Biochemist: The target is an HTH iclR-type domain-containing protein from Acinetobacter.

Target sequence: MNPNQKSVSNQVLAVGRTIGVLKFAVNETKPFQVSDVAKSVNDVNSFTVLRYIKTLIELGYIEKTTCFKYQATSLAKELINVSH

Starting minibinder: SRAAQLARARRIADAITRKMEKLADIGIAIADKMDALLDAISKKIDASDGKQRRAFQKEYARVKAYYSKQLNPVQKKLDKLSAKYDENERRNQ

Co-folded model of the target and the binder:
């Protein structure tokens, strides 16, 4: 099933990058821009980062504050920074 | 009036936001195509060695350069609109 192997490789990379974006967002104390994340997550295209941010918004882990500025939600902070 | 000024500022901000959202969607679509091609070439690089590997590495660089030329103007337009949005917000606070 050669077409499916290409899809699986993309999924693994996207998951790792999406988790990286989430960790960045939780560590920020103020709203951030896509360019802030792109600098932190080495050599990832800004539009690819924006794809990951949109996914995390749909999942409830990131929210927009103003036009093209974002922050982690309390759900994301609880997920990454487990109390104890 | 102050109310009329704020209503106009909001309409300008909304118009800029809509333009930025359309440009972002264009950029994401282009980047999705680039990423799919680069992933496929990366698998060929991993499965090869010697001259064949170097040929795939050149192809990888060529694809990335081609799509960067498409993405850079989109990013520049987004940057300009972001600056206009921020100026509109600043002027009307």
């Amino acid at each position: 099933m050669n077409p499916n192997q290409k899809s699986v490789s993309n999924q693994v990379l996207a998951v790792g990058r999406t988790i990286g974006v989430l960790k960045f967002a939780v560590n920020e104390t103020k709203p951030f821009q896509v360019s802030d994340v792109a600098k932190s997550v080495n050599d990832v295209n800004s539009f690819t980062v924006l794809r990951y941010i949109k996914t995390l918004i749909e999942l409830g882990y990131i929210e927009k504050t103003t036009c093209f500025k974002y922050q982690a939600t309390s759900l994301a902070k609880e997920l990454i920074n487990v109390s104890h | 009036s102050r109310a009329a000024q704020l209503a106009r500022a909001r309409r300008i901000a909304d118009a800029i936001t809509r333009k930025m959202e359309k440009l972002a969607d264009i950029g994401i679509a282009i980047a999705d195509k680039m990423d799919a091609l680069l992933d496929a070439i990366s698998k060929k690089i991993d499965a090869s060695d010697g001259k064949q590997r170097r040929a795939f590495q050149k192809e990888y660089a060529r694809v990335k350069a081609y799509y960067s030329k498409q993405l850079n103007p989109v990013q520049k337009k987004l940057d300009k609109l972001s600056a206009k949005y921020d100026e509109n917000e600043r002027r009307n606070q």

Structural biologist: All the structures and outcomes here come from computational predictions assessed at the interface, not from measurements.

Biochemist: Would A24L strengthen how the binder grips the target?

Structural biologist: No, the predicted grip is far weaker. Ala24, in the binder's first helix, rests against the target's Phe68. Leucine also reaches the target's Phe47 and Leu50, but binder Gln75 loses its contact with Phe47. The extra bulk probably disturbs a close fit. The starting design remains the parent.

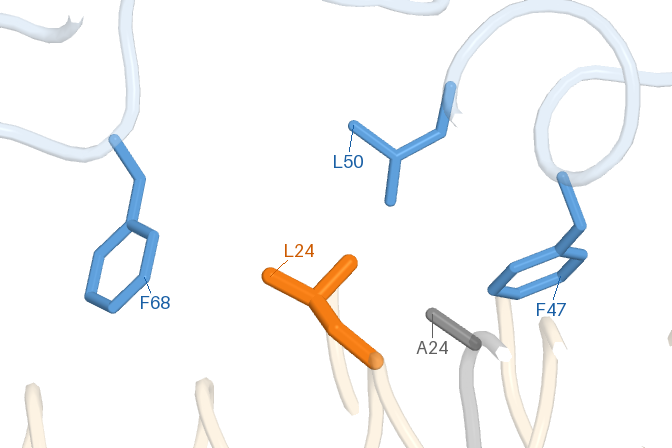
A24L beside target Phe47, Leu50 and Phe68, with the old side chain gray, the new one orange and target residues blue. Dashes in these pictures mark polar contacts in a single prediction; the text goes by what most predictions agree on, which may be fewer bonds.

Biochemist: Compare the A40V design with the parent: which binds more tightly?

Structural biologist: Neither; they look equivalent in the predictions. Position 40 in the first helix makes no lasting target contact as alanine or valine, so the added methyl groups have little to offer. Alanine stays.

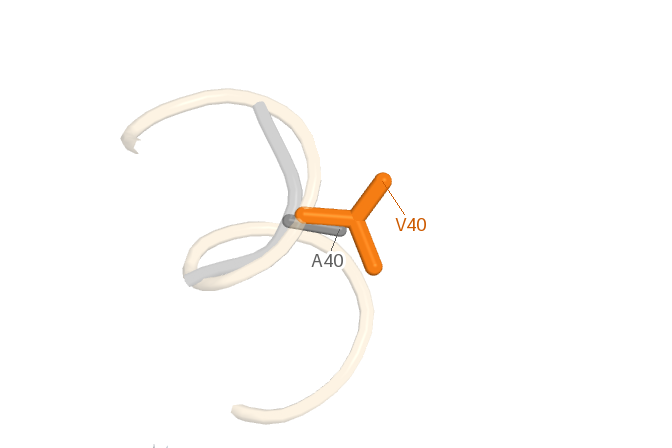
A40V, with the old binder laid onto the new pose and no target residue close enough to draw.

Biochemist: What's the binding outcome of L71Y?

Structural biologist: No meaningful shift is predicted. Leu71, in the binder's second helix, lies against the target's Phe47. Tyrosine keeps that contact and adds the target's Asn45, without evident benefit. Either side chain seems able to cover the ring, and leucine stays.

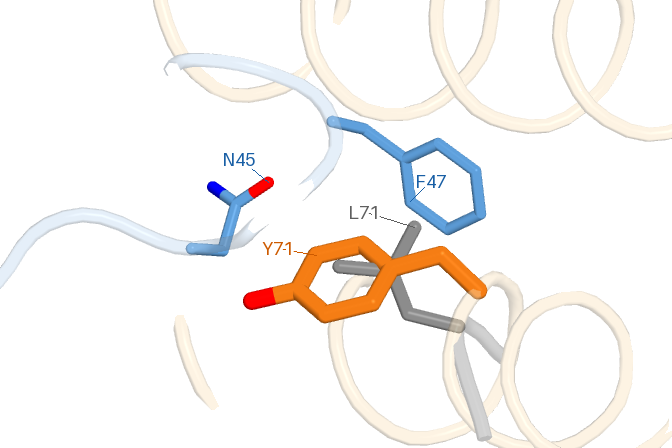
L71Y with target Asn45 and Phe47.

Biochemist: Could Q75V give the binder a tighter hold?

Structural biologist: No, the modelled hold is far looser. Gln75, a helical turn beyond Leu71, also leans on the target's Phe47. With valine, the complex cannot be placed reliably, so its contacts are unknown. A short, beta-branched side chain may cover the ring poorly or suit the helix less well. The substitution is dropped.

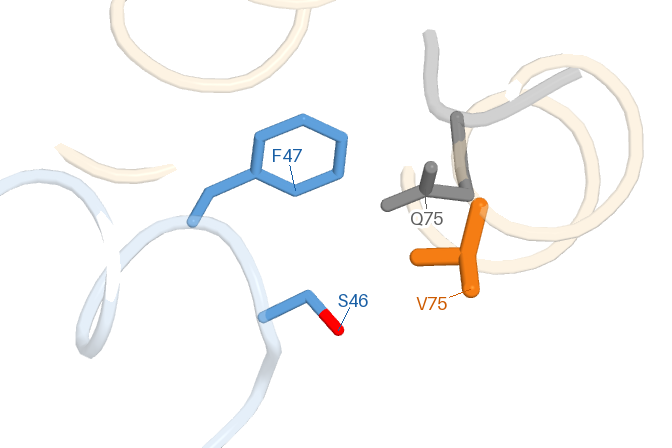
Q75V with target Ser46 and Phe47.

Biochemist: Is A31P likely to strengthen binding?

Structural biologist: No, it is predicted to weaken it greatly. Both alanine and proline touch the target's Phe47 from the first helix, but with proline, binder Asp35 loses its hydrogen bond to the target's Thr48. Proline lacks a backbone NH and tends to bend helices, which could displace the next turn. Alanine stays.

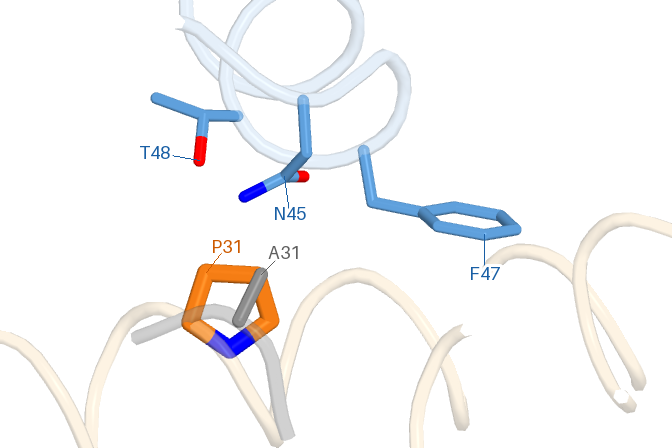
A31P with target Asn45, Phe47 and Thr48.

Biochemist: Does T17D raise, lower or preserve binding?

Structural biologist: It raises predicted binding. Thr17, in the first helix, touches the target's Cys67. Aspartate keeps that contact and forms a salt bridge with the target's Lys64, while binder Glu21 gains one with the target's Lys54. Negative charge appears to suit this lysine-bearing surface. This design becomes the parent.

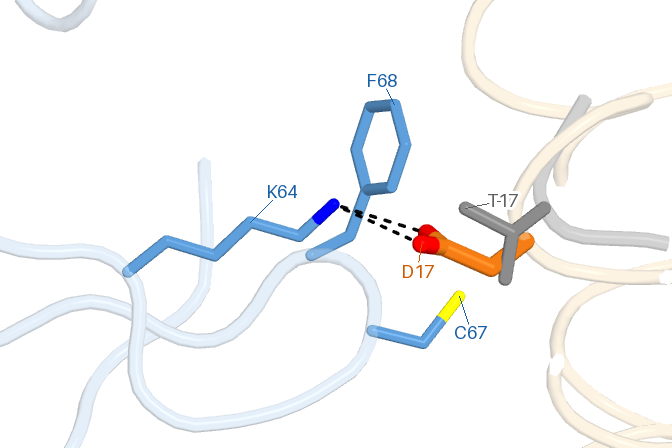
T17D with target Lys64, Cys67 and Phe68.

Biochemist: Would K43R strengthen the grip?

Structural biologist: No, computed binding stays roughly where it was. Binder Lys43, late in the first helix, touches the target's Ser7, whereas arginine touches its Lys6. The charge is unchanged, and one peripheral contact seems simply to replace another. Lysine stays.

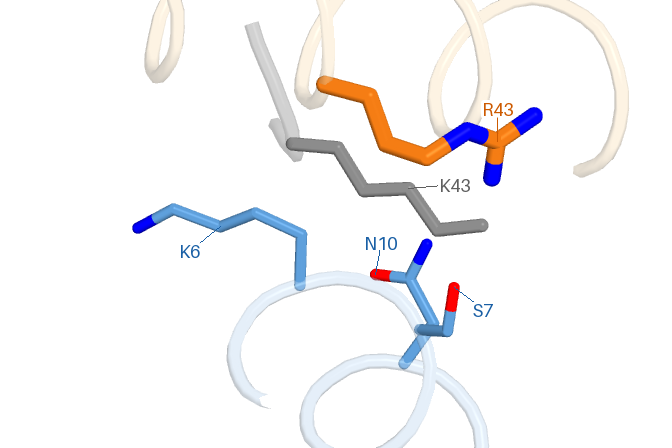
K43R with target Lys6, Ser7 and Asn10.

Biochemist: Which binds more tightly, the M20E design or the parent?

Structural biologist: The M20E design, by prediction. Binder Met20 lies against Cys67 and Phe68 in a target loop. Glutamate keeps those contacts, adds a salt bridge to the target's Lys64 and hydrogen-bonds to the backbone of Phe68. That residue also changes partners, leaving binder Glu21 and Ala24 for Leu81, Ser82 and Tyr85 in the second helix.

Glutamate's methylene groups can stand in for some of methionine's packing while its carboxylate meets polar partners, which plausibly explains the gain. M20E joins T17D in the parent.

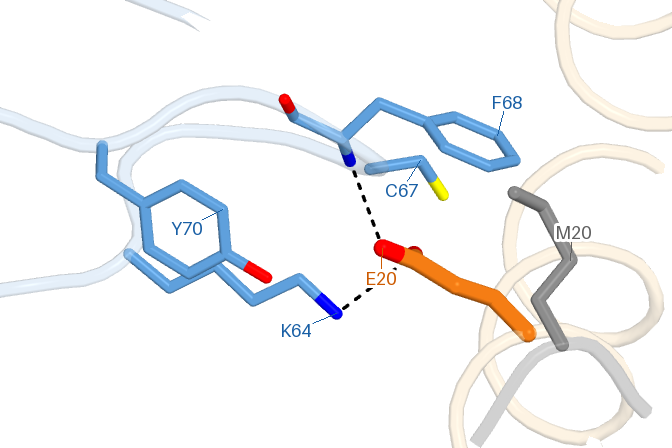
M20E with target Lys64, Cys67, Phe68 and Tyr70.

Biochemist: What does D35Q do to binding?

Structural biologist: An improvement is predicted. Asp35, in the first helix, hydrogen-bonds to the target's Thr48. Glutamine preserves that bond and also rests against Thr48 and the target's Arg17. Binder Asp39 leaves the target's Asn10 to touch its Leu13 and form a salt bridge with Arg17, while binder Asp46 loses its hydrogen bond and packing with the target's Ser7.

The longer, neutral side chain may let this stretch of helix settle more favorably, so the benefit need not come from residue 35's own contacts alone. D35Q is carried forward.

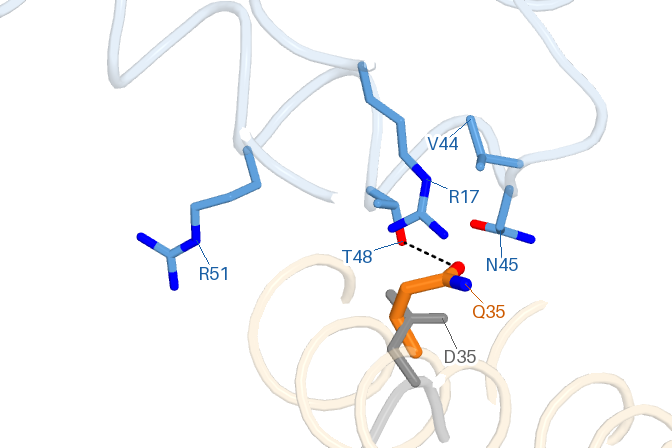
D35Q with target Arg17, Val44, Asn45, Thr48 and Arg51.

Biochemist: Could E21L tighten the hold?

Structural biologist: No, the predicted hold stays similar. Binder Glu21 forms salt bridges with the target's Lys54 and Lys64, whereas leucine only grazes Lys64. Binder Asp25 now pairs with Lys54, and binder Ile28 loses contact with it. Neighboring acidic residues may be compensating for the missing charge. Glutamate stays.

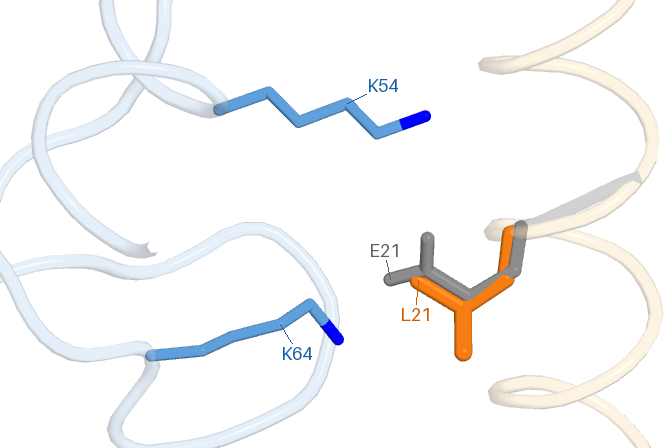
E21L with target Lys54 and Lys64.

Biochemist: Is V74F likely to strengthen binding?

Structural biologist: No, the prediction is neutral. Valine and phenylalanine both meet the target's Phe47 from the second helix. With the larger ring, binder Gln75 loses Phe47 and binder Glu20 loses the target's Cys67. The binder's own Lys64 gains a salt bridge with the target's Asp43, but binder Arg53 approaches the like-charged target Lys6. These changes may cancel out, and valine stays.

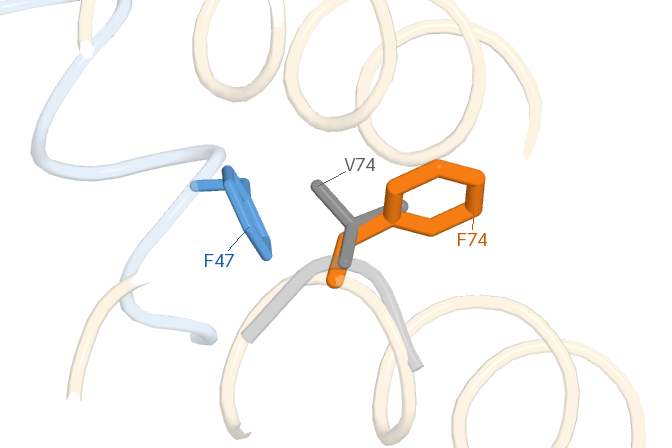
V74F with target Phe47.

Biochemist: Does R53W raise, lower or preserve binding?

Structural biologist: It preserves predicted binding. Neither arginine nor tryptophan at this second-helix position keeps in contact with the target, so the large ring apparently finds nothing to bury itself against. Arginine stays.

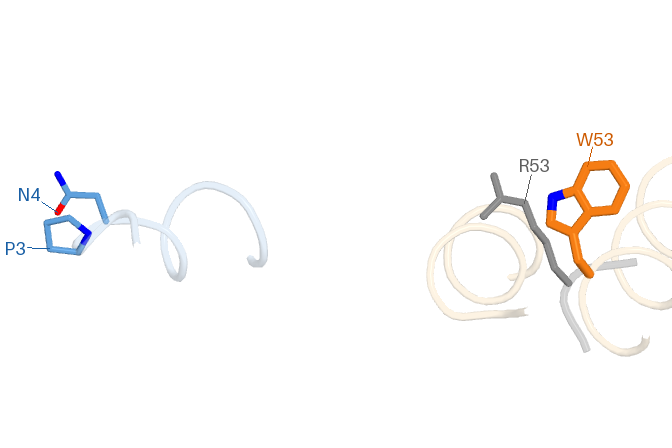
R53W with target Pro3 and Asn4.

Biochemist: Would D46I strengthen the grip?

Structural biologist: No, the modelled grip is about the same. In this parent, Asp46 near the end of the first helix only brushes the target's Ser7, and isoleucine finds no consistent partner. There seems to be little to lose here, and the parent is unchanged.

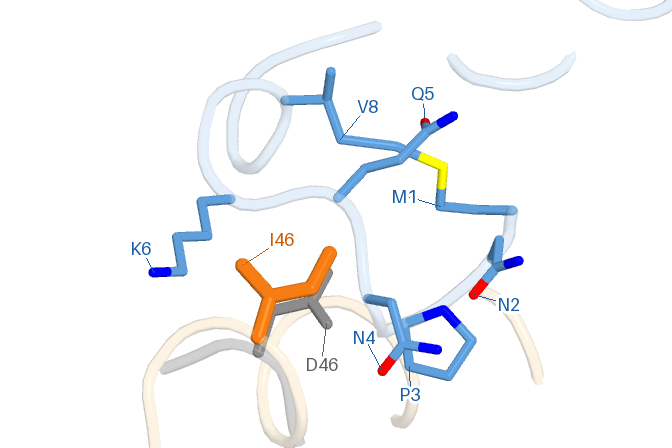
D46I with target residues Met1 through Lys6, and Val8.

Biochemist: Between the D46E design and the parent, which binds more tightly?

Structural biologist: Neither; the predictions are comparable. Glutamate trades aspartate's faint contact with the target's Ser7 for a hydrogen bond to the backbone of its Ser9. A bond at this edge may be worth little when water can supply the same thing. Together with the isoleucine result, this suggests a tolerant position. Aspartate stays.

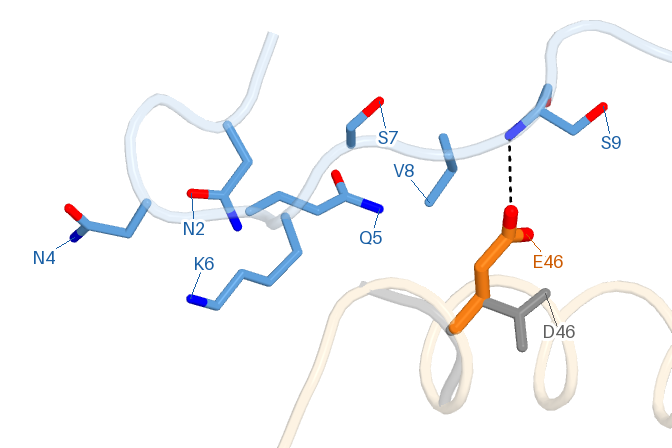
D46E with target Asn2 and residues Asn4 through Ser9.

Biochemist: What's the binding outcome of E20D?

Structural biologist: A reduction is predicted. Like binder Glu20, aspartate forms a salt bridge with the target's Lys64 and touches its Cys67 and Phe68. Being one methylene shorter, however, it misses the hydrogen bond to the Phe68 backbone. Methionine lacked that bond too, which suggests that glutamate's advantage depends on reach as well as charge. Glutamate stays.

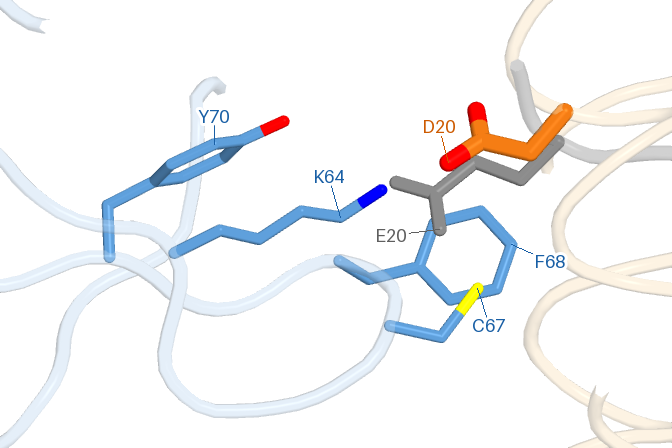
E20D with target Lys64, Cys67, Phe68 and Tyr70.

Biochemist: Could A47R give the binder a tighter hold?

Structural biologist: No, the expected hold is similar. Binder Ala47, at the end of the first helix, has no persistent target contact, and arginine gains none despite its length and charge. The substitution is not kept.

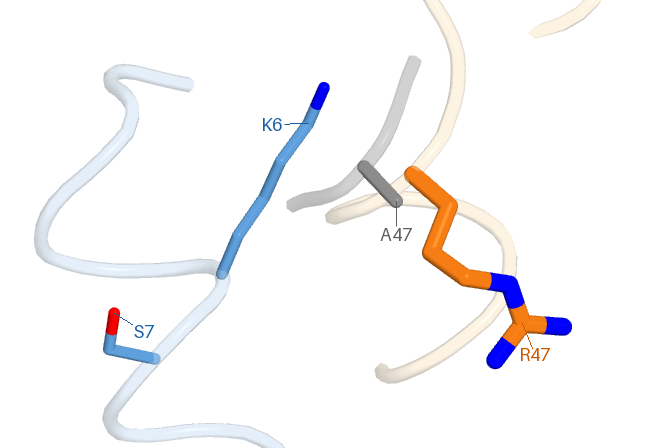
A47R with target Lys6 and Ser7.

Biochemist: Which design comes out best overall?

Structural biologist: The one carrying T17D, M20E and D35Q. It is predicted to bind far better than the starting design, and its interface is modelled with confidence.

Final sequence: SRAAQLARARRIADAIDRKEEKLADIGIAIADKMQALLDAISKKIDASDGKQRRAFQKEYARVKAYYSKQLNPVQKKLDKLSAKYDENERRNQ

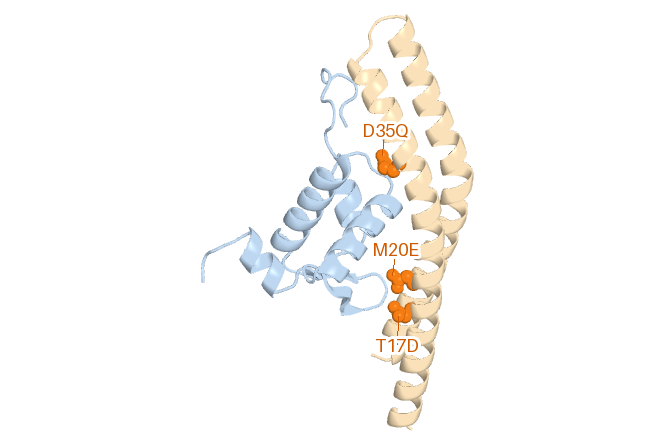
The whole final complex, with the target pale blue, the binder pale orange and the side chains that differ from the start as orange spheres.

Biochemist: What does this target want from a binder?

Structural biologist: The predictions favor close packing around its aromatic residues and acidic partners for its basic ones. The target's Phe47 is surrounded by binder Ala31, Leu71, Val74, Gln75 and Leu78, while binder Ile28 lies against its Leu50, Arg51 and Lys54. The target's Cys67 and Phe68 loop is held between the two helices, with binder Ile16 and Glu20 on one side and Leu81, Ser82 and Tyr85 on the other.

For polar contacts, the models favor aspartate at binder position 17 and glutamate at 20, both facing the target's Lys64, with glutamate long enough to bond to the Phe68 backbone. They favor glutamine at 35, bonded to the target's Thr48. Binder Asp32 and Asp39 pair with the target's Arg51 and Arg17, though neither is tested by substitution, and the charge on binder Glu21 appears replaceable.

Aromatic residues at binder positions 71 and 74 are tolerated without predicted gain, as are the changes tried at 40, 43, 46, 47 and 53. The predictions argue against leucine's bulk at 24, proline within the helix at 31, valine in place of Gln75 and shortening Glu20 to aspartate.